Nanobody and Planctomycetota endonuclease: an interface read change by change

The target is an endonuclease from Planctomycetota, and the sequence shown may be one domain of it. The nanobody covers a surface built largely from strands. Tyr3 lies on one strand, and the run from Lys46 to His52 supplies a mixed edge: greasy at Leu47 and Val48, more polar from Tyr49 through Ser50 and Glu51 to His52. Beside it, a helix offers Leu23, Ala24 and Leu27, while Leu78 comes from another helix. Met1 and Asn22 sit in loops at the margin.

All the structures and binding outcomes here are computed; no laboratory measurement of affinity supports them.

Target sequence: MYYVYILQSLKTGKLYIGHTDNLARRLQEHNTGRGGKYTRQNSPWKLVYSEHRSDRSSAARREQYLKSTRGSQEKKKLAGVFV

Starting nanobody: QVQLVESGGGLVQAGDSLRLSCAASGRTFSDYYMGWFRQALGKEREFVAVIDGGGDLTYYTDSVKGRFTISRDNAKNTVYLQMNSLKPEDTAVYYCARGRSIRFYGDGLRLGVDYWGQGTQVTVSS

Structure prediction before any mutation:
Amino acid sequence: MYYVYILQSLKTGKLYIGHTDNLARRLQEHNTGRGGKYTRQNSPWKLVYSEHRSDRSSAARREQYLKSTRGSQEKKKLAGVFV
Amino acid sequence: QVQLVESGGGLVQAGDSLRLSCAASGRTFSDYYMGWFRQALGKEREFVAVIDGGGDLTYYTDSVKGRFTISRDNAKNTVYLQMNSLKPEDTAVYYCARGRSIRFYGDGLRLGVDYWGQGTQVTVSS
């Protein structure tokens, strides 16, 4: 079972979109400096959206869609970022 | 094609505990967020608690935090709400809900509900 999620930086307001098989662990990693450079530079993060997906491929495709130009409006709606 | 059946409601005194159960039919129960909502007479239905498919993440509305615990048993397709230290303001119909997603709004949470239960009444007298 997989998650597709959107985080918002409490520091910068920037969004992060990812997928994982363990959302609780991944949130902890992002907020304790155990993530990548981007997530460390914009820590701390709050969860603003999450959905379940049954497999990794479905989650990865959903993540890529939300990162794309075609998915931009939905990303903003889900994250509560308007206009 | 999916049914959610709540049980465990009733009339209790302030300070008492109740445990609500929600039995879900259908397959892939662990692929869904499960949640509890409540509706007091004359008020809008409000979020109470939600748990992720794995049982690792829980969120609660502020007024129940520390008193209510949501849990799930994926082998039994059941979600629970343990309600301790009940107060008259907890009086409401409690609804089980299933959904694929959660979204945060300001200070609130929205579950992307695809099925609602029929509700169970909880009445707390002072």

Residues are counted sequentially along each chain, not by an antibody numbering scheme. In the starting model, all three binding loops (CDRs) of the nanobody take part. Each variant below is compared with the best design so far, which at first is the starting nanobody.

1. What happens when two CDR changes, D31N in CDR1 and G53K in CDR2, are made together? Prediction: the pair is strongly disfavored by the calculation, and the starting design stays the best so far. Before the changes, binder Asp31 only grazes target Met1, His52 and Ser54, while the backbone of Gly53 hydrogen-bonds to His52. Afterwards the model gives no trustworthy placement for either new residue. A long, charged lysine may fit poorly where glycine had no side chain, but the pair leaves the blame unassigned.

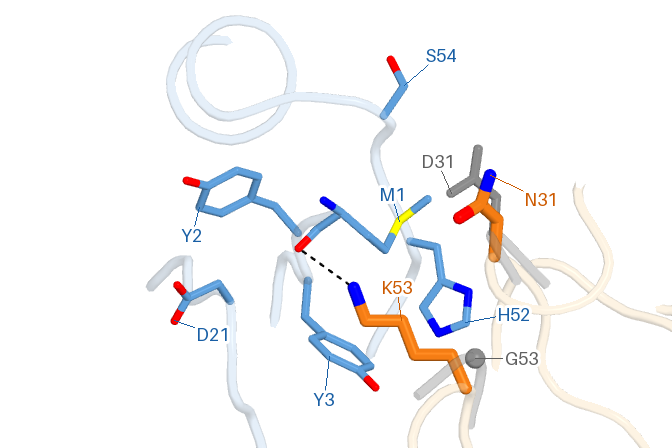
D31N and G53K, with the old side chains in gray, the new ones in orange, and target residues including Met1, Tyr3 and His52 in blue. Each close-up shows one of several predicted models, with close polar atoms joined by dashes; a bond that most other predictions lack is treated as absent in the text.

2. How does CDR1 position 33 respond to Y33K, which trades an aromatic ring for a flexible, positively charged chain? Prediction: the modelled interaction gets much weaker, so the starting design is kept. Tyr33 hydrogen-bonds to target Ser50 and packs against Ser50 and His52. With Lys33, no reliable arrangement emerges. The likely loss is the flat ring, which lysine cannot replace.

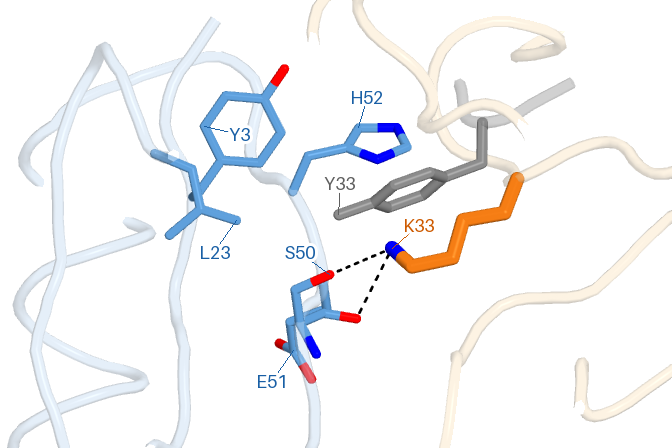
Y33K, shown with target residues Tyr3, Leu23, Ser50, Glu51 and His52.

3. In CDR2, what does L57Y do, replacing a branched greasy side chain with a larger aromatic one? Prediction: the change is predicted to strengthen binding, and this variant becomes the best design so far. Leu57 rests on target Leu23, Ala24 and Leu27; Tyr57 touches Leu23 and Leu27 and also reaches Leu47. Elsewhere, binder Tyr33 gains packing on Tyr3, and Asp56 gains a hydrogen bond to Asn22. The bigger ring probably helps by bridging the helix and strand leucines.

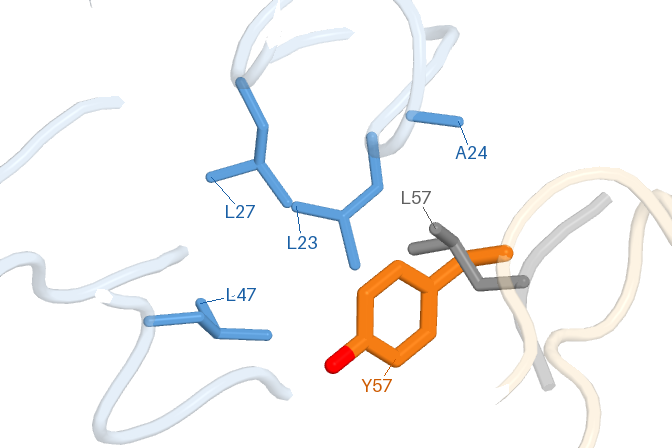
L57Y, shown with target residues Leu23, Ala24, Leu27 and Leu47.

4. What if a second CDR2 glycine gains the largest natural side chain, through G54W? Prediction: the effect is strongly negative, and the L57Y design remains the best so far. The backbone of Gly54 hydrogen-bonds to target Tyr3. Trp54 instead packs on Met1, Asp21 and Asn22, while Tyr33 loses its packing on Ser50 and Gly53 loses its backbone hydrogen bond to His52. The new contacts apparently do not repay the disturbance caused by so much bulk.

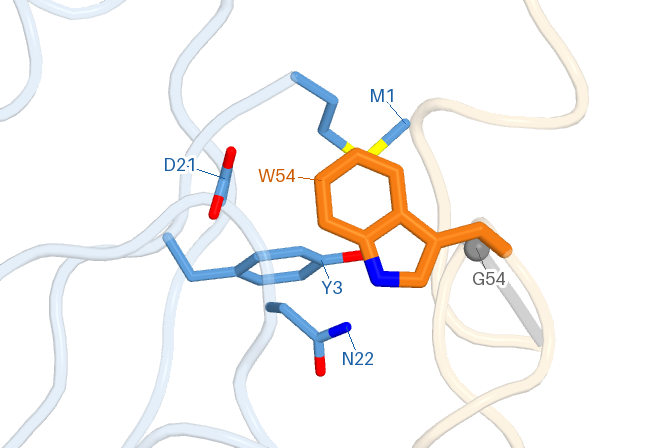
G54W, shown with target residues Met1, Tyr3, Asp21 and Asn22.

5. Does CDR2 position 52 accept D52F, a swap of a small acid for a greasy ring? Prediction: binding is expected to weaken greatly, and the best design so far is unchanged. Asp52 both hydrogen-bonds to target Tyr3 and packs against it. Phe52 has no dependable modelled position. Phenylalanine's side chain cannot form that hydrogen bond, which is a plausible reason for the drop.

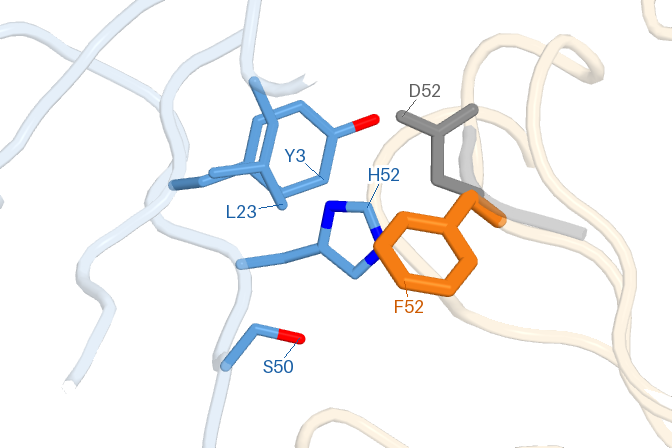
D52F, shown with target residues Tyr3, Leu23, Ser50 and His52.

6. Back at position 33 in CDR1, what does Y33L do, keeping a greasy character but removing the ring? Prediction: this variant is heavily disfavored by the calculation and is not carried forward. In the best design so far, Tyr33 packs on target Tyr3, Ser50, Glu51 and His52 and hydrogen-bonds to Ser50. Leu33 yields no settled interface. As with lysine, the missing aromatic surface is the simplest inference.

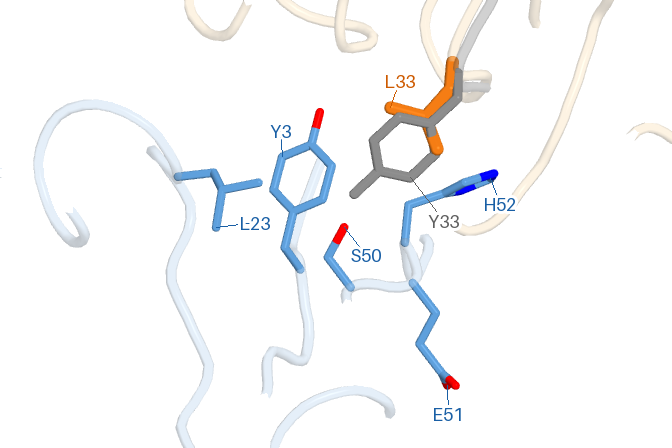
Y33L, shown with target residues Tyr3, Leu23, Ser50, Glu51 and His52.

7. How much does side-chain size matter at CDR3 position 102, where I102A trims isoleucine to alanine? Prediction: the predicted effect is plainly negative, though not among the severe losses, and the L57Y design stays in place. The backbone-to-backbone hydrogen bond with target Ser50 survives, but the packing on Ser50 goes. Tyr33 also loses its contact with Ser50, and Gly53 its hydrogen bond to His52, while Tyr57 gains Ala24 and Phe104 gains Tyr49. Alanine is probably too small to fill isoleucine's place.

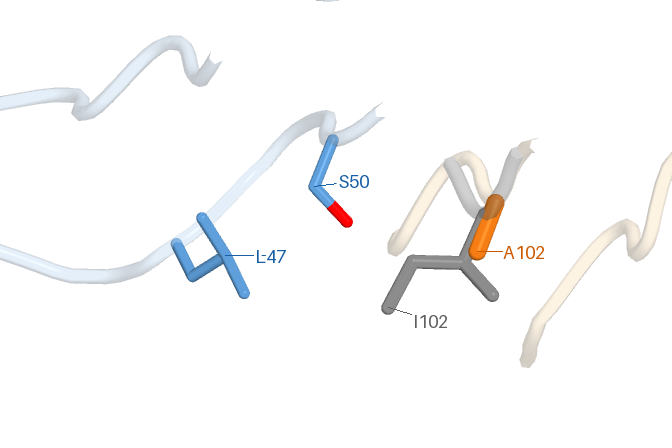
I102A, shown with target residues Leu47 and Ser50.

8. What follows from S30G in CDR1, which removes a small polar side chain? Prediction: the calculation sees essentially no difference, so the best design so far is retained. Ser30 makes only slight contact with target Met1 and His52, and Gly30 only slight contact with Met1. With so little touching the target to begin with, a neutral result is unsurprising.

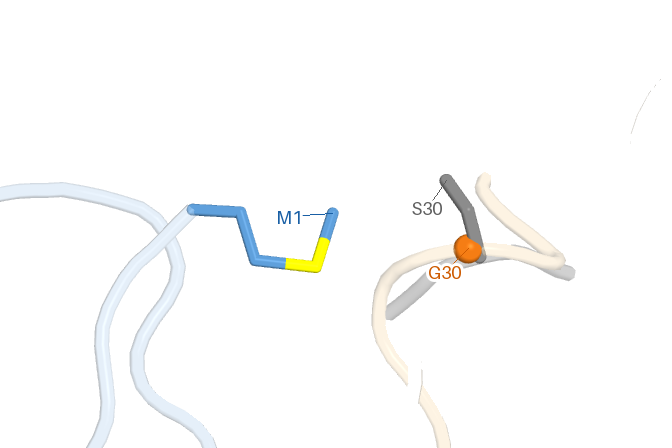
S30G, shown with target residue Met1.

9. And Y105S in CDR3, where a large aromatic residue becomes a small polar one? Prediction: binding is expected to stay about the same, and the design is not replaced. Neither Tyr105 nor Ser105 holds a lasting contact with the target. The size of a change evidently matters less when the residue lies outside the modelled interface.

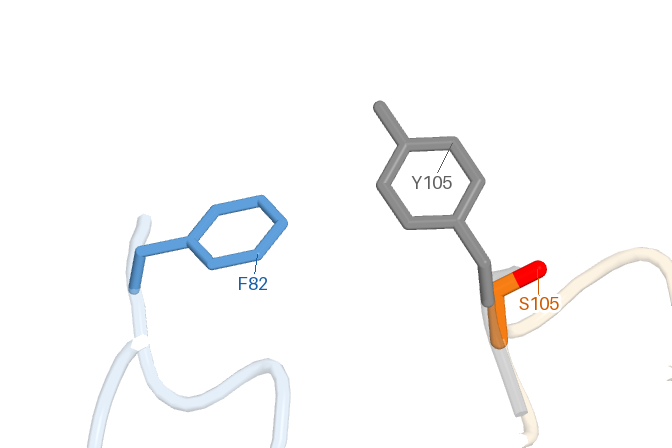
Y105S, shown with target residue Phe82.

10. What becomes of the interface when Y32E in CDR1 is joined to F104L in CDR3? Prediction: the combination is strongly disfavored, leaving the L57Y design as the best so far. Tyr32 brushes target His52, whereas Phe104 packs on Leu47 and Val48 and pairs backbone to backbone with Val48. Neither replacement is placed with confidence. Either the new negative charge or the lost ring could be responsible; this variant alone cannot say.

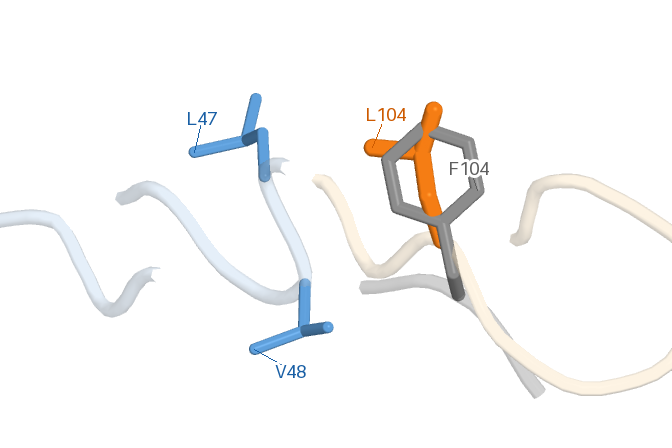
F104L from the variant Y32E + F104L, shown with target residues Leu47 and Val48.

11. What does F104L do by itself, on the same best design so far? Prediction: there is next to no change in predicted binding, and the design stands. Leu104 keeps the packing on target Leu47 and Val48 and the backbone pairing with Val48. Asp31 gains packing on His52, while Tyr33 loses Ser50 and His52 and Gly53 loses its hydrogen bond to His52. Leucine seems greasy enough for this spot, which shifts suspicion in the previous variant towards Y32E or the combination.

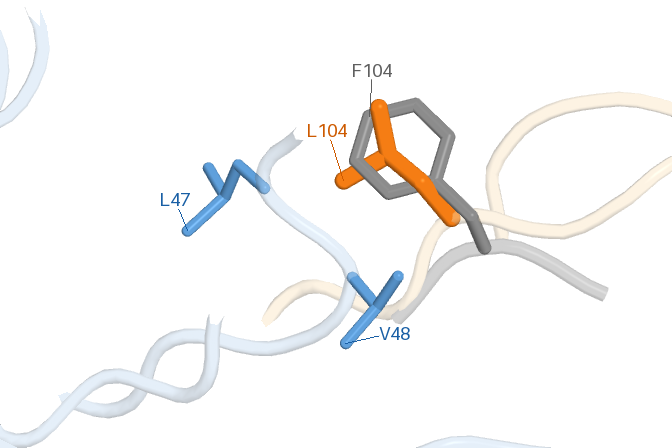
F104L on its own, shown with target residues Leu47 and Val48.

12. Can CDR2 position 53 take a negative charge, as in G53E? Prediction: the modelled interaction becomes far weaker, and the change is dropped. The backbone of Gly53 hydrogen-bonds to target His52, but Glu53 gives no interface that can be relied on. Glutamate here and lysine in the first variant carry opposite charges, so added side-chain bulk is a more economical explanation than charge, although lysine came with a second change.

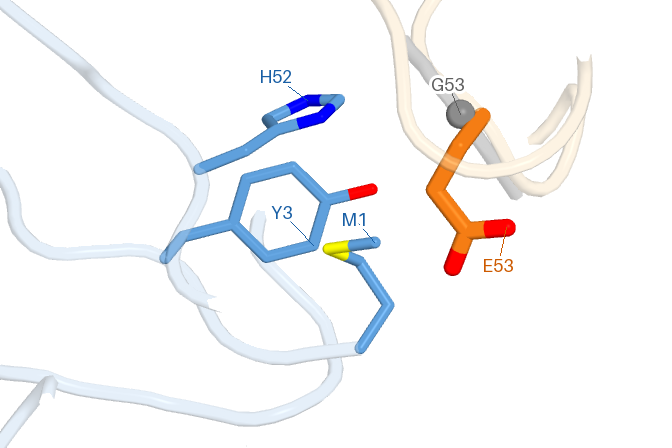
G53E, shown with target residues Met1, Tyr3 and His52.

13. What happens with T28G + Y33F, two CDR1 changes of which the second removes only a hydroxyl group from the ring? Prediction: the pair is favored by the calculation, and the design carrying L57Y, T28G and Y33F becomes the best so far. Position 28 has no lasting target contact before or after. Phe33 gives up the hydrogen bond to Ser50, keeps packing on Tyr3, Ser50, Glu51 and His52, and adds Leu23. Extra greasy contact may compensate for the lost bond, but the two changes are not separated.

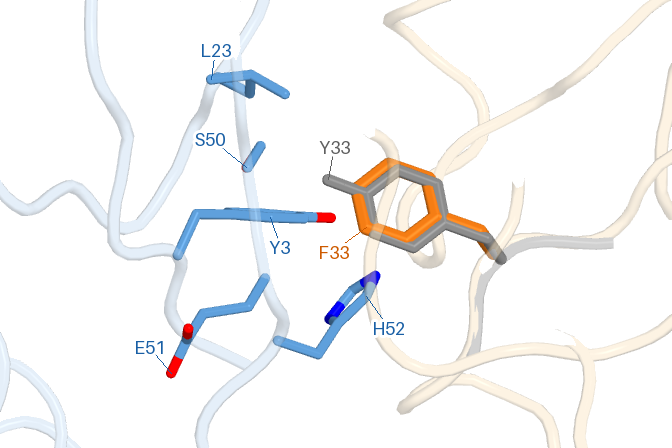
Y33F from the variant T28G + Y33F, shown with target residues Tyr3, Leu23, Ser50, Glu51 and His52.

14. With phenylalanine now at position 33, what does F33L do? Prediction: binding is predicted to weaken sharply, and Phe33 stays. Phe33 packs on target Tyr3, Leu23, Ser50, Glu51 and His52; Leu33 again leaves no well-defined interface. Both residues are greasy, so the result points to the ring itself rather than to greasiness alone.

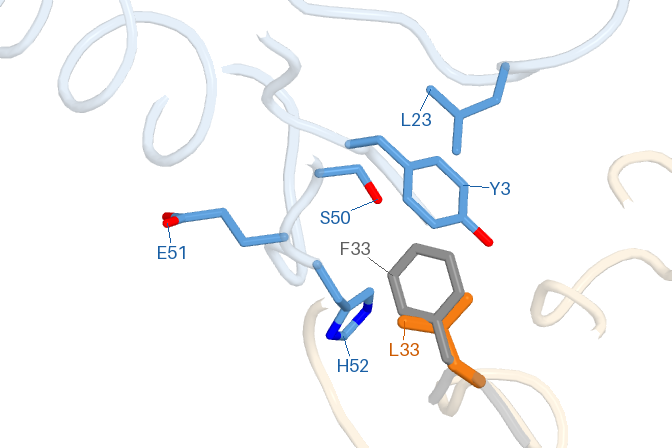
F33L, shown with target residues Tyr3, Leu23, Ser50, Glu51 and His52.

15. What about G108T in CDR3, which gives a flexible glycine a small branched side chain? Prediction: the predicted effect is positive, and G108T joins the best design so far. Neither Gly108 nor Thr108 has a lasting target contact, so the contacts do not explain the gain. Threonine generally restricts a backbone more than glycine does, and a steadier loop is one possible, untested reason.

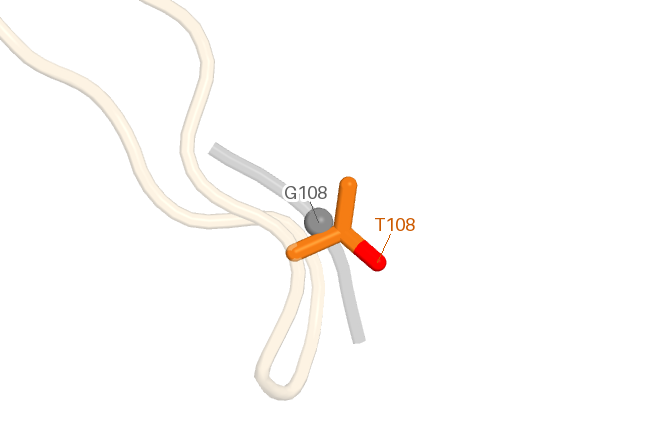
G108T, with no target residue close enough to be drawn.

16. What if two acids give way to large aromatics, D31Y in CDR1 and D56W in CDR2? Prediction: the calculation strongly disfavors the pair, and the G108T design is kept. Tyr31 gains packing on target Met1, and Tyr32 and Arg100 gain His52. Yet Trp56 only skims Asn22 and Ala24, replacing Asp56's hydrogen bond to Asn22. Phe33 loses His52, and hydrogen bonds from Asp52 to Tyr3 and from Gly53 to His52 disappear. Added aromatic surface seems a poor trade for these polar contacts, though the separate effects remain unknown.

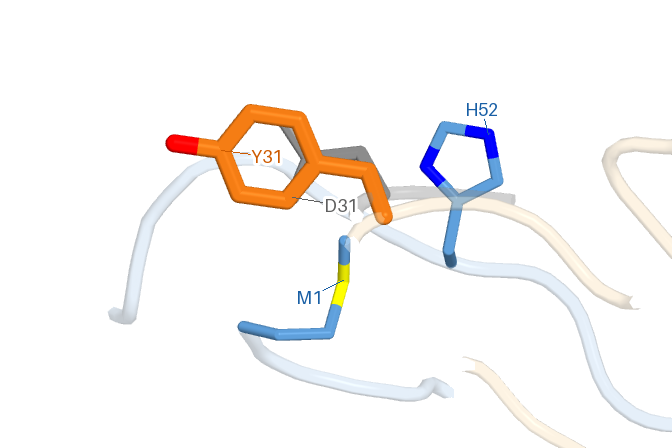
D31Y from the variant D31Y + D56W, shown with target residues Met1 and His52.

17. In CDR2, how does Y57T fare, exchanging a large ring for a small polar side chain? Prediction: a large loss of binding is expected, so Tyr57 remains. Tyr57 packs on target Leu23, Leu27 and Leu47. Thr57 instead hydrogen-bonds through its side chain to the backbone of Ala24, while Tyr59 picks up packing on Leu47. One new hydrogen bond probably cannot offset so much lost greasy contact.

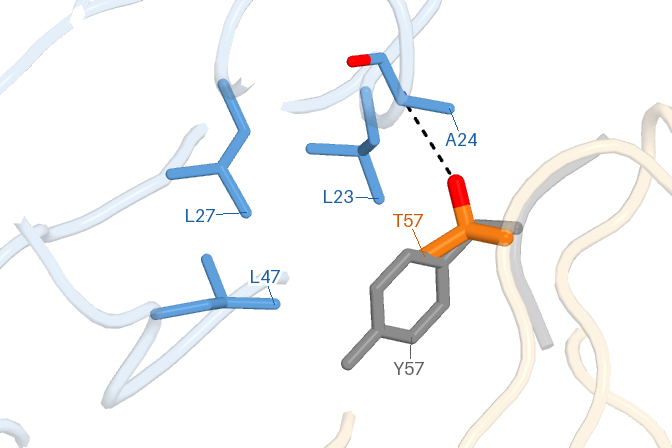
Y57T, shown with target residues Leu23, Ala24, Leu27 and Leu47.

18. What happens when neighboring CDR3 residues are both trimmed, as R100S + S101A? Prediction: the modelled interaction gets much weaker, and the best design so far is unchanged. Ser100 retains the backbone pairing with target His52, and Ala101 still packs on Tyr49 and Glu51. The losses lie elsewhere: Phe33 leaves Glu51 and His52, and Gly53 loses its hydrogen bond to His52. The direct contacts therefore do not account for the drop, nor is either change singled out.

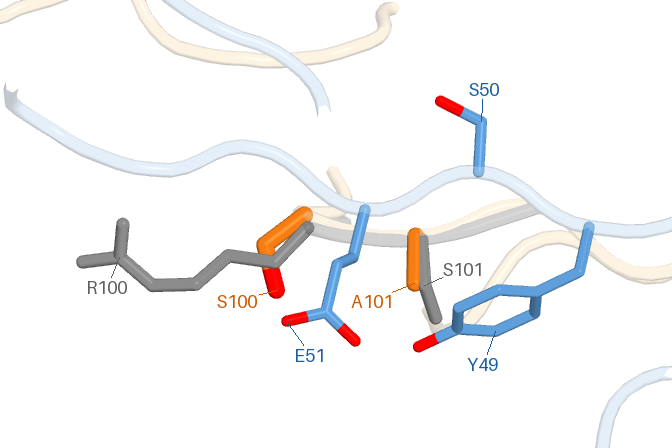
R100S and S101A, shown with target residues Tyr49, Ser50 and Glu51.

19. Finally for these loops, what does F33N + F104W do, putting a polar side chain in CDR1 and a larger ring in CDR3? Prediction: the pair is severely disfavored, and neither change is adopted. Phe33 packs on target Tyr3, Ser50, Glu51 and His52; Phe104 packs on Leu47 and Val48 and shares backbone hydrogen bonding with Val48. Neither new residue settles into a reliable position. Losing the ring at 33 fits the earlier pattern, but the contribution of Trp104 cannot be told apart.

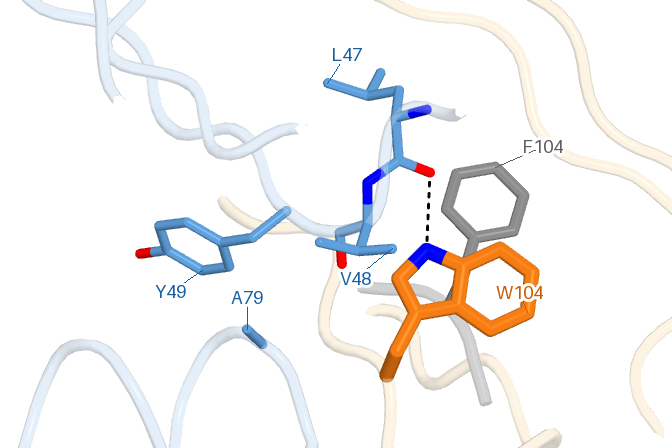
F104W from the variant F33N + F104W, shown with target residues Leu47, Val48, Tyr49 and Ala79.

The overall best is the design that carries L57Y, T28G, Y33F and G108T. Its predicted binding is far stronger than that of the starting nanobody, and its modelled interface is confident.

Final nanobody: QVQLVESGGGLVQAGDSLRLSCAASGRGFSDYFMGWFRQALGKEREFVAVIDGGGDYTYYTDSVKGRFTISRDNAKNTVYLQMNSLKPEDTAVYYCARGRSIRFYGDTLRLGVDYWGQGTQVTVSS

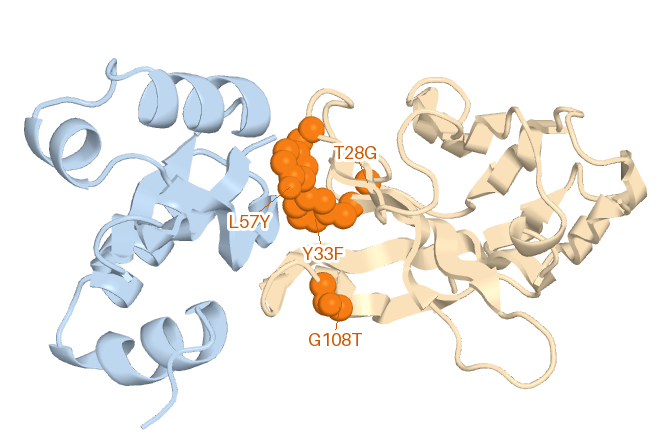
The whole final complex, with the target in pale blue, the nanobody in pale orange, and the side chains that differ from the start as orange spheres.

What does this target want from a binder? The predictions favor an aromatic side chain at position 33, set against Tyr3 and the Ser50 to His52 strand. Tyrosine and phenylalanine both serve; leucine and lysine do not, and asparagine fails in company with another change. At position 57 they favor tyrosine, spanning Leu23, Leu27 and Leu47, over leucine and especially over threonine.

Between these two anchors, polar and compact residues do best. Asp52 is worth keeping for its contacts with Tyr3, and phenylalanine is a poor substitute. Glycine suits positions 53 and 54, where bulky replacements are disfavored, although the lysine result at 53 is shared with D31N. Asp56 also looks worth keeping for Asn22, with the caution that it was only changed alongside Asp31.

In CDR3, the predictions favor a side chain larger than alanine at 102, beside Ser50, and a greasy one at 104, beside Leu47 and Val48. Phenylalanine and leucine are about equal there, while tryptophan remains unresolved. Arg100 and Ser101 are best left together until their effects are separated.

Positions 30 and 105 look tolerant of the changes seen here. Thr108 is favored without a contact to explain it, and the share of Gly28 in its paired gain is unknown. The main things to avoid are losing the ring at 33 or 57, crowding the CDR2 glycines, and trading Asp52's polar contact for greasy bulk.